# Substitutions in a Minibinder for an HNH Endonuclease Protein

The target is an HNH endonuclease signature motif containing protein from Peptostreptococcus porci; the sequence used here may be only one domain of it. HNH proteins are typically nucleases, enzymes that cut DNA.

Target sequence: MDNKTLQKLINWTREGKTYRCYQLNQWRGKNGIRNQALARDRYECQDCAKLGKYSKAVEVHHIKELKTHPHLFLNLDNVVCLCKECHNKRHDRDQRGGSKKIKKFENIERW

The binder is a minibinder of 69 residues, and the first reference is this design.

Starting binder: QSAYDKFYDSLDDDTYDEFFNKMPPEDREELERRMEENPEEYYPGYGDPEFDSNIYLFYQLALKNGLIQ

Folding the sequences together gives this model.
Amino acid sequence: MDNKTLQKLINWTREGKTYRCYQLNQWRGKNGIRNQALARDRYECQDCAKLGKYSKAVEVHHIKELKTHPHLFLNLDNVVCLCKECHNKRHDRDQRGGSKKIKKFENIERW
Amino acid sequence: QSAYDKFYDSLDDDTYDEFFNKMPPEDREELERRMEENPEEYYPGYGDPEFDSNIYLFYQLALKNGLIQ
């Protein structure tokens, strides 16, 4: 990751705009980390795989979070592909309590 | 390859910032609201036509504001 990109990640995080980090072509694009992680993990949930189970991956989860480790945001070793259930399980364990997150938009219309 | 797919694949960060800063305030606010509410979208992979992304809204707004085509 070049210094310009790292500085953008730091600035957006400081400004409370971490959502913009996921719009980076280096993350979302054809050759971005998200697609590389999905291909590496064969589109399978890695936590289910440890239990000898199959589940389709639908999330690319950061092991070290962006806020504390911005330099690892685009590091392939810092992501793991998970199914929705395993992602929620890790997310709940990683939360320190406090406010509940609002569920994502299920009724957003496609254009 | 559709026009949206080409836009999605070629949109770099500098172009993103240029287009975003050229948009009217209400369009920028809508983009940020949507990104904040769903910053990382679930989908099975690259190029999935069922993917309704923050970049798709950005593309529509770029067209509306004459920034592309």
């Amino acid at each position: 990751m070049d210094n310009k990109t790292l500085q953008k990640l730091i600035n957006w995080t400081r400004e409370g705009k971490t959502y913009r980090c996921y719009q980076l072509n280096q993350w979302r694009g054809k050759n971005g980390i998200r697609n590389q992680a999905l291909a590496r993990d064969r589109y399978e949930c890695q936590d289910c795989a440890k239990l000898g189970k199959y589940s389709k991956a639908v999330e690319v989860h950061h092991i070290k979070e962006l806020k504390t480790h911005p330099h690892l945001f685009l590091n392939l070793d810092n992501v793991v592909c998970l199914c929705k259930e395993c992602h929620n399980k890790r997310h709940d364990r990683d939360q320190r309590g406090g406010s509940k997150k609002i569920k994502k938009f299920e009724n957003i219309e496609r254009w | 390859q559709s026009a949206y797919d080409k836009f999605y694949d070629s949109l770099d960060d500098d172009t993103y910032d240029e287009f975003f800063n050229k948009m009217p305030p209400e369009d920028r606010e809508e983009l940020e609201r949507r990104m904040e509410e769903n910053p990382e979208e679930y989908y099975p992979g690259y190029g999935d036509p069922e993917f309704d992304s923050n970049i798709y809204l950005f593309y529509q707004l770029a067209l509306k504001n004459g920034l592309i085509q």

The site on the target combines helices, strands and loops. Its helices present basic residues (K4, K8, R20, R28, R34) beside aromatic and polar ones (Y19, Y22, Q23, N25, Q26, W27). A strand adds V58, E59 and V60, and loops add K17, L24 and K30. The starting binder meets this surface with acids such as D14, D17 and E32, and with larger side chains such as Y8, Y16 and M35.

Structures and outcomes alike are computed: each verdict reflects how a structure prediction model rates the variant's interface, and nothing here has been measured. Each trial is compared with the reference, the best design so far. A variant replaces the reference only if it is predicted to be better.

## 1. Trial: E40L + E50F

State how the E40L + E50F substitution alters the interaction between the binder and the target.

Prediction: It leaves the interaction essentially unaltered, and the reference stays. In the reference, the binder's loop residue E40 packs against the target's Y22; L40 has no steady contact. F50, where E50 touched nothing, packs against the target's L38, Y43, A57 and V58. The pose shifts, and binder residues Y8 and P39 lose their packing on R28 and Y19. The new greasy contacts are probably offset by these losses.

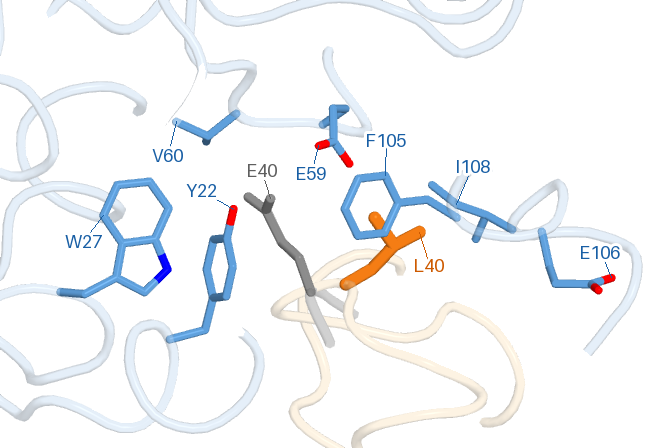
Close-up of E40L, with the old side chain in gray, the new one in orange and target residues including Y22, W27 and E59 in blue. Each close-up shows one of several predicted models, with close polar atoms joined by dashes; only those that persist from model to model count as bonds in the text.

## 2. Trial: R34M + G45M

Is R34M + G45M an upgrade over the reference for binding?

Prediction: No, it's a sideways move, so the reference is unchanged. Neither binder position touches the target before or after. The pose still moves: the binder's D13 gains contacts with N25 and Q26, and its E32 gains a salt bridge with R20, while Y8 loses its packing on R28 and P39 its packing on Y19. Gains and losses seem to balance.

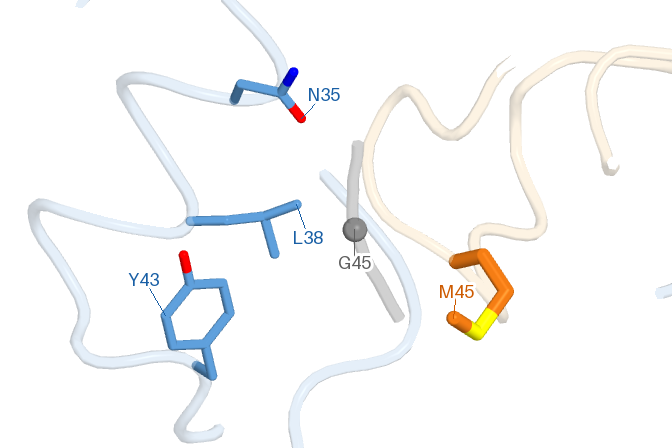
Close-up of G45M, with the target's N35, L38 and Y43 drawn.

## 3. Trial: L11S + Y56L

Would L11S + Y56L make the binder better?

Prediction: Probably not; it looks far worse, and the reference stands. The binder's L11 sits in a loop, where its backbone hydrogen-bonds to the target's R28. Y56, in the last helix, has no steady target contact. With both changed, the model no longer settles on a trustworthy pose, so there are no new contacts to read. Both edits remove bulk, which may unsettle the binder's own packing, but the pair cannot be separated.

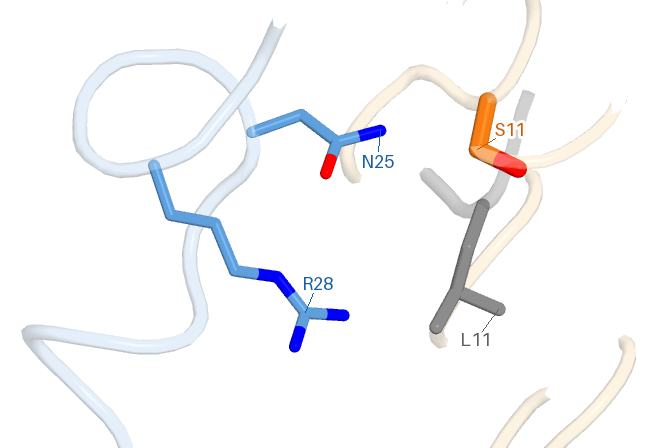
Close-up of L11S, with the target's N25 and R28 drawn.

## 4. Trial: D13E + P39L

Relative to the reference, would D13E + P39L be expected to raise or lower binding to the target?

Prediction: Neither; it would likely leave binding about the same, and the reference remains. D13, on the binder's second helix, packs on L24 and hydrogen-bonds to the backbone of N25. The longer E13 forms a salt bridge with K8 instead. In the loop, L39 packs on T18, Y19 and Y22, where P39 reached only Y19. One acid replaces another here, so the charge that suits this basic region is kept.

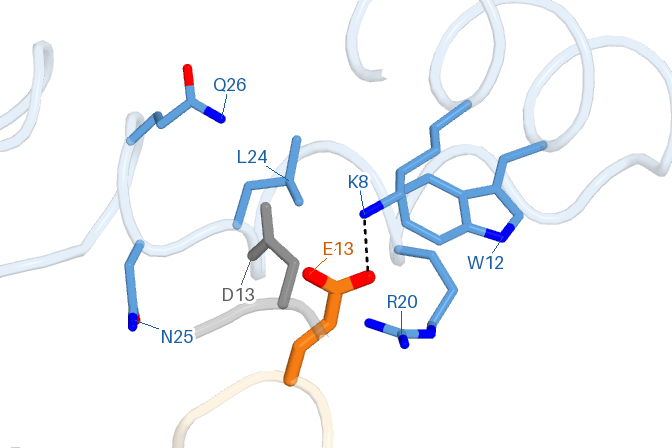
Close-up of D13E, with target residues including K8, L24 and N25 drawn.

## 5. Trial: E37R + E40D

State how the E37R + E40D substitution alters the interaction between the binder and the target.

Prediction: The interaction is enhanced, and this variant becomes the new reference. E37 packs on the target's F105 from the third helix; R37 has no steady contact. D40 keeps the packing on Y22 and adds W27, with a hydrogen bond to W27 and a salt bridge to the target's R34. Elsewhere, D13 gains contacts with N25 and Q26 and E32 a salt bridge with R20, while Y8 loses contacts with R28 and R34. The new charge pairing at position 40 is a plausible contributor, though E37R came with it.

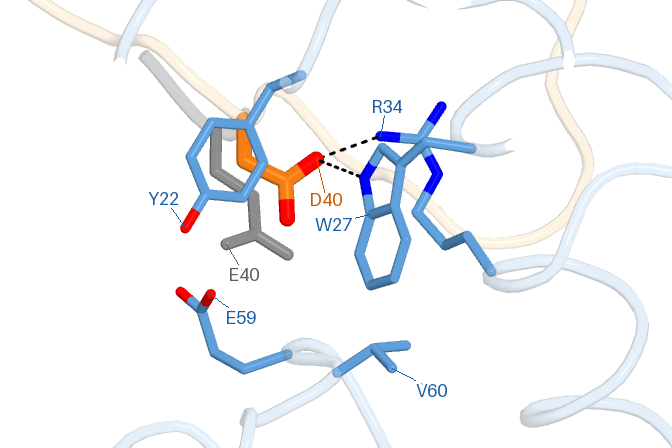
Close-up of E40D, with target residues including Y22, W27 and R34 drawn.

## 6. Trial: Y42W + Y59M

Is Y42W + Y59M an upgrade over the reference for binding?

Prediction: Yes, it's an upgrade, and it is carried forward as the reference. Y42, in a binder loop, packs on the target's R34, L38 and V58; W42 keeps all three and adds E59. Position 59, on the last helix, touches nothing in either version. Y8 also regains its packing on R28. The larger aromatic surface of tryptophan may help, but Y59M is not tested apart from it.

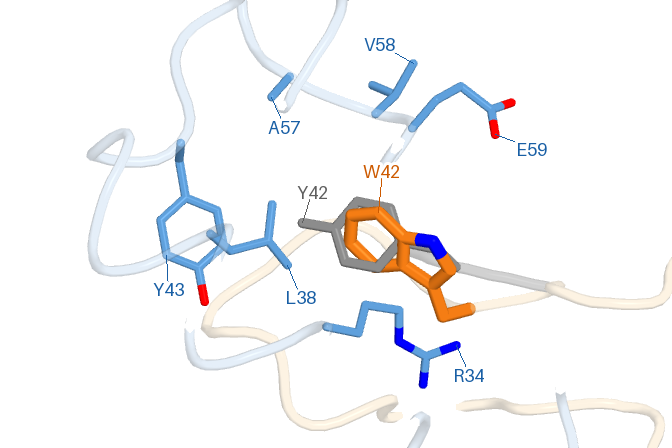
Close-up of Y42W, with target residues including R34, L38, V58 and E59 drawn.

## 7. Trial: D13E + E36P

Would D13E + E36P make the binder better?

Prediction: Probably not; it looks far worse, and the reference holds. D13 now packs on L24 and N25 and hydrogen-bonds to the backbone of N25 and to Q26, while E36 packs on Y19. The variant yields no reliable pose. Proline fits poorly inside a helix, where E36 sits, so E36P is the likelier culprit; D13E was tolerated in trial 4, though in an earlier reference.

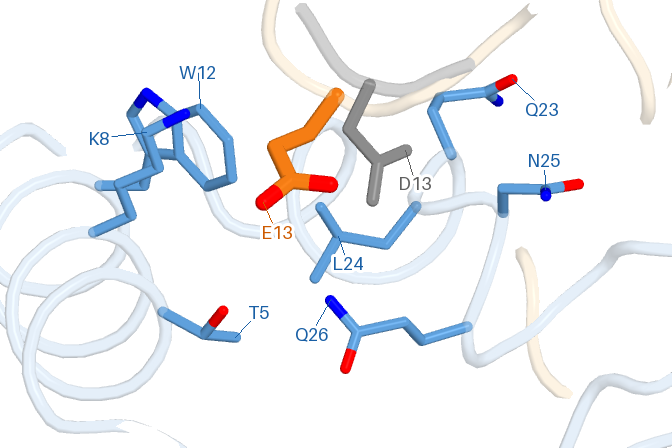
Close-up of D13E, with target residues including K8, L24, N25 and Q26 drawn.

## 8. Trial: R34N + F51L

Relative to the reference, would R34N + F51L be expected to raise or lower binding to the target?

Prediction: Lower it, most likely, so the reference is kept. Neither the binder's R34 nor its F51 touches the target, and their replacements don't either. What disappears lies elsewhere: Y8's packing on R28 and P39's on Y22. The effect looks indirect, and the contacts don't show which edit causes it.

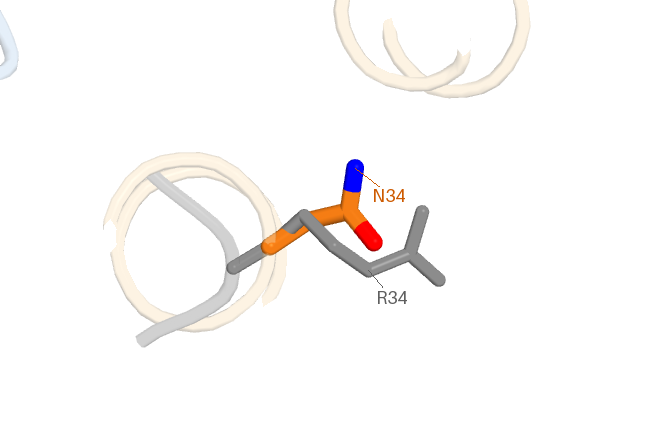
Close-up of R34N, where no target residue is close enough to be drawn.

## 9. Trial: D9S + P44Y

State how the D9S + P44Y substitution alters the interaction between the binder and the target.

Prediction: The interaction is diminished, and the reference stays in place. D9, on the first helix, forms a salt bridge with the target's K30; uncharged S9 makes only slight contact with it. P44 packs on V58, but Y44 finds no steady partner. Y8 also loses its packing on R28. Losing the negative charge opposite K30 probably contributes.

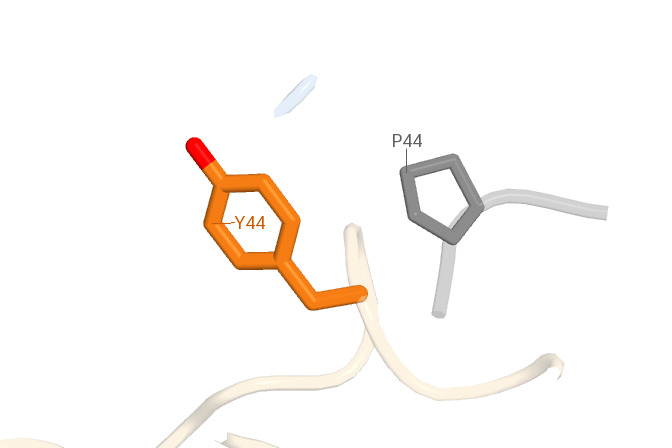
Close-up of P44Y, with the old binder laid onto the new pose and no target residue close enough to be drawn.

## 10. Trial: D9I + D52W

Is D9I + D52W an upgrade over the reference for binding?

Prediction: No, it's a marked downgrade, and the reference is retained. I9 loses the salt bridge with K30 entirely. D52 only grazes R28 and R34, and W52 has no steady contact. The pose shifts, and both Y8 and L11 lose their contacts with R28, despite a new salt bridge from D14 to K8. Removing two acids from a basic surface is a reasonable explanation, and it agrees with D9S.

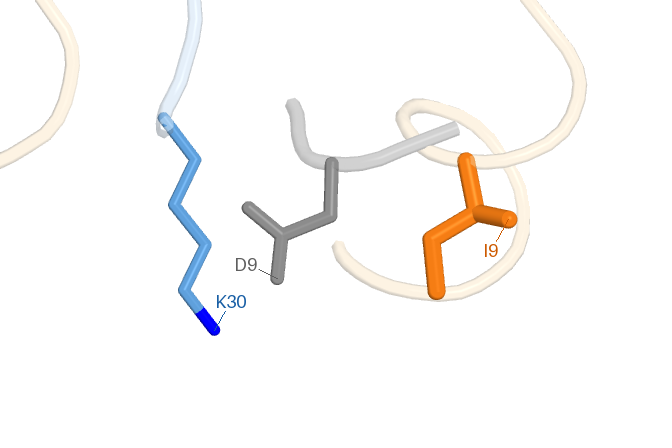
Close-up of D9I, with the target's K30 drawn.

## 11. Trial: D13N + W42Y

Would D13N + W42Y make the binder better?

Prediction: Probably not; it looks far worse, leaving the reference as it was. N13 keeps the packing on L24 and the hydrogen bonds to N25's backbone and to Q26, losing only the packing on N25. Y42 does little more than brush the target's R34, without W42's contacts to L38, V58 and E59. The shifted pose also drops D17's salt bridge with K8. Less aromatic surface at 42 and less negative charge at 13 may both matter.

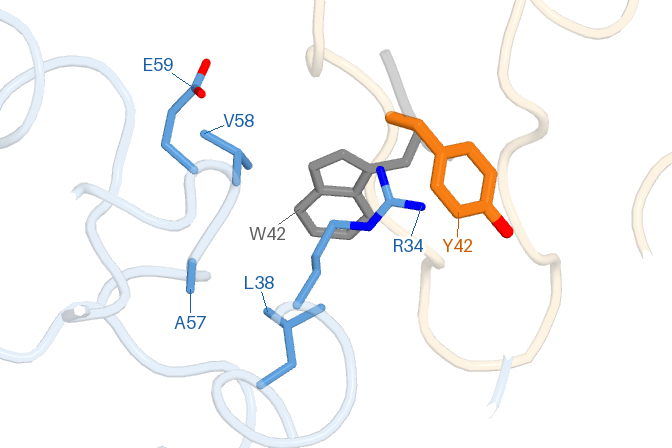
Close-up of W42Y, with target residues including R34, L38, V58 and E59 drawn.

## 12. Trial: F20W + P39I

Relative to the reference, would F20W + P39I be expected to raise or lower binding to the target?

Prediction: Lower it, most likely; the reference remains. W20 packs on the target's R20 just as F20 does. I39 keeps Y22 but loses Y19 and the backbone hydrogen bond to Q23, and W42 loses its packing on R34. The visible losses sit at 39 and 42 rather than at 20, though the edits were not separated.

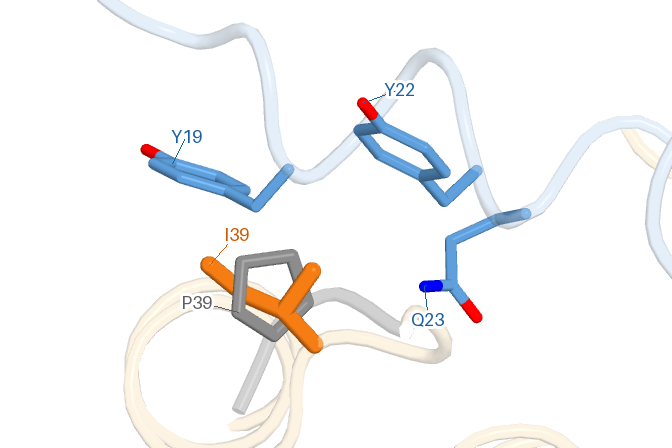
Close-up of P39I, with the target's Y19, Y22 and Q23 drawn.

## 13. Trial: D13Q + G45A

State how the D13Q + G45A substitution alters the interaction between the binder and the target.

Prediction: The interaction is greatly diminished, and the reference is not replaced. D13 contacts L24, N25 and Q26, while G45 touches nothing. No dependable pose emerges for the variant, so its contacts cannot explain the result. Glutamine is polar but lacks aspartate's charge, a possible factor.

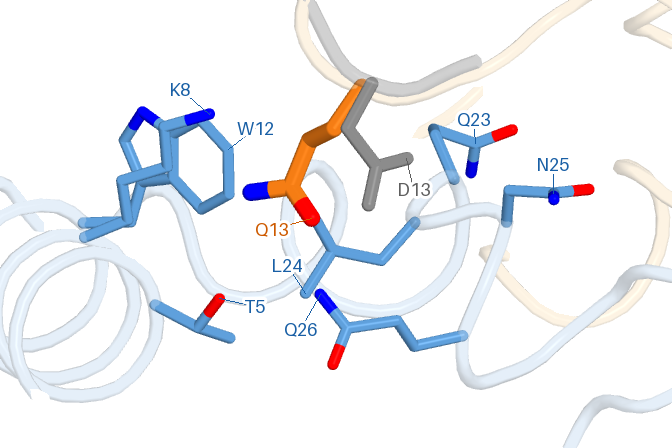
Close-up of D13Q, with the variant laid onto the earlier design's pose and target residues including L24, N25 and Q26 drawn.

## 14. Trial: Y16R + F20Y

Is Y16R + F20Y an upgrade over the reference for binding?

Prediction: No, it's a severe downgrade, so the reference continues. Y16 packs on the target's Q23; R16 instead hydrogen-bonds to Q23's backbone and to N25. Y20 keeps R20 and adds Y19. Yet the pose shifts, and Y8 and L11 lose their hydrogen bonds with R28. New local contacts don't rescue the variant; losing the aromatic ring at 16 may be part of the reason.

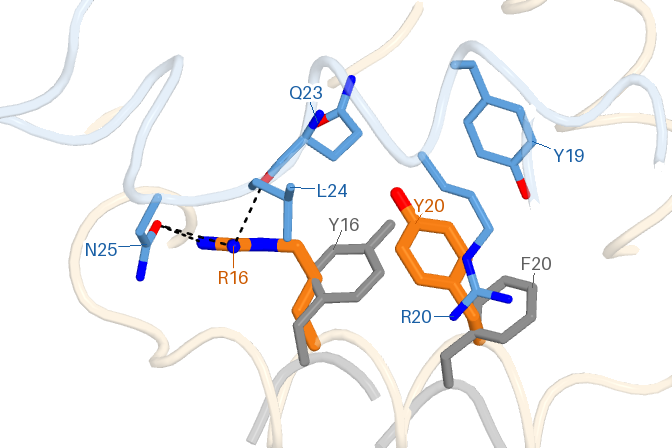
Close-up of Y16R and F20Y, with the target's Y19, R20, Q23, L24 and N25 drawn.

## 15. Trial: G45Y + D48L

Would G45Y + D48L make the binder better?

Prediction: Probably not; it looks far worse, and the reference persists. Y45 gains packing on the target's R34 and V58 and a hydrogen bond to V58's backbone, while position 48 stays clear of the target. In the shifted pose, however, D17 loses its salt bridge with K8, and D40 comes close to E59. Those two acids should repel each other, which may outweigh what Y45 gains.

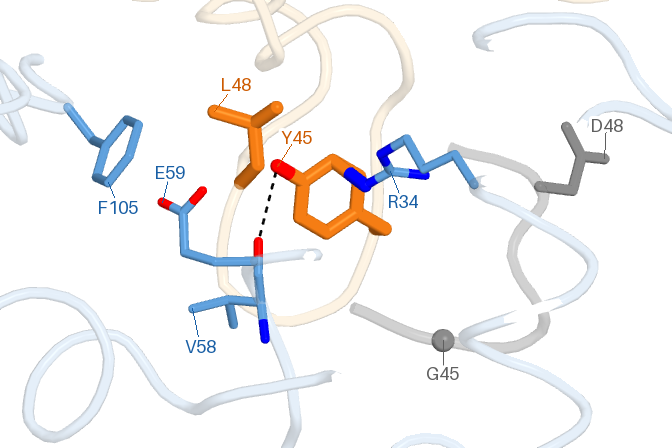
Close-up of G45Y and D48L, with the old binder laid onto the new pose and the target's R34, V58, E59 and F105 drawn.

## 16. Trial: Y16M + D48N

Relative to the reference, would Y16M + D48N be expected to raise or lower binding to the target?

Prediction: Lower it substantially, most likely, and the reference is untouched. M16 still packs on Q23, and position 48 again has no steady contact. The pose shifts, costing D13 its contacts with N25's side chain and with Q26, and P39 its backbone hydrogen bond to Q23. As with Y16R, an aromatic ring is lost at 16, but D48N may also contribute.

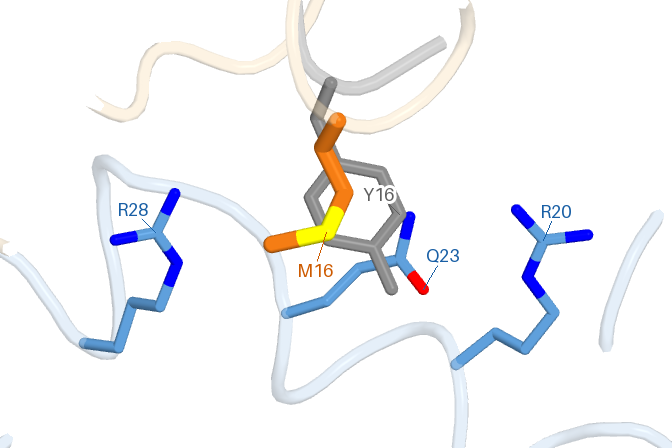
Close-up of Y16M, with the target's R20, Q23 and R28 drawn.

## 17. Trial: D13M + Y46L

State how the D13M + Y46L substitution alters the interaction between the binder and the target.

Prediction: The interaction is greatly diminished, and the reference is kept. M13 has no charge to offer where D13 hydrogen-bonds to N25's backbone and Q26; Y46 has no steady contact to lose. Again the model gives no pose worth interpreting, so the cause stays open, though losing the acid at 13 is a fair suspicion.

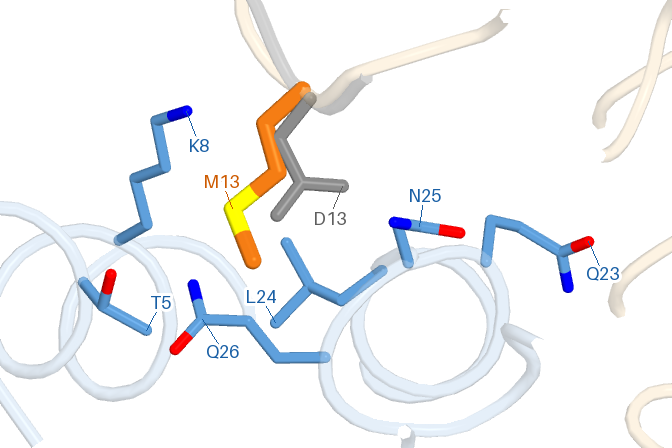
Close-up of D13M, with the variant laid onto the earlier design's pose and target residues including L24, N25 and Q26 drawn.

## What this target wants from a binder

The overall best is the reference set in trial 6. It carries E37R, E40D, Y42W and Y59M, and is predicted to be far better than the starting design.

Final binder: QSAYDKFYDSLDDDTYDEFFNKMPPEDREELERRMERNPDEWYPGYGDPEFDSNIYLFMQLALKNGLIQ

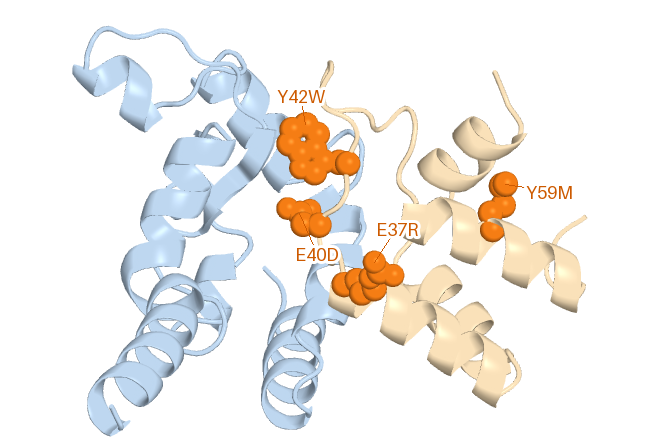
The whole final complex, with the target in pale blue, the binder in pale orange and the side chains that differ from the start shown as orange spheres.

The predictions favor acids facing the target's basic patches: D9 toward K30, D14 toward K4, D17 toward K8, E32 toward K17, and D40 toward R34. Position 13 also favors an acid. Asparagine, glutamine and methionine all appear in much weaker variants, while glutamate is tolerated once and fails only beside a helix proline.

Aromatic side chains seem to suit positions 16 and 42, with tryptophan the best seen at 42, where it covers R34, L38, V58 and E59. At 39, proline or leucine looks preferable to isoleucine. L11 is best left alone, since its backbone meets R28.

The predictions advise against uncharged residues at 9, proline within the third helix, and acids drawn toward E59. They also urge caution at positions that touch nothing: changes at 34, 45, 46, 48 and 51 appear in weaker variants, perhaps through the binder's own shape. Because every trial paired two substitutions, each of these lessons is a lead rather than a proof.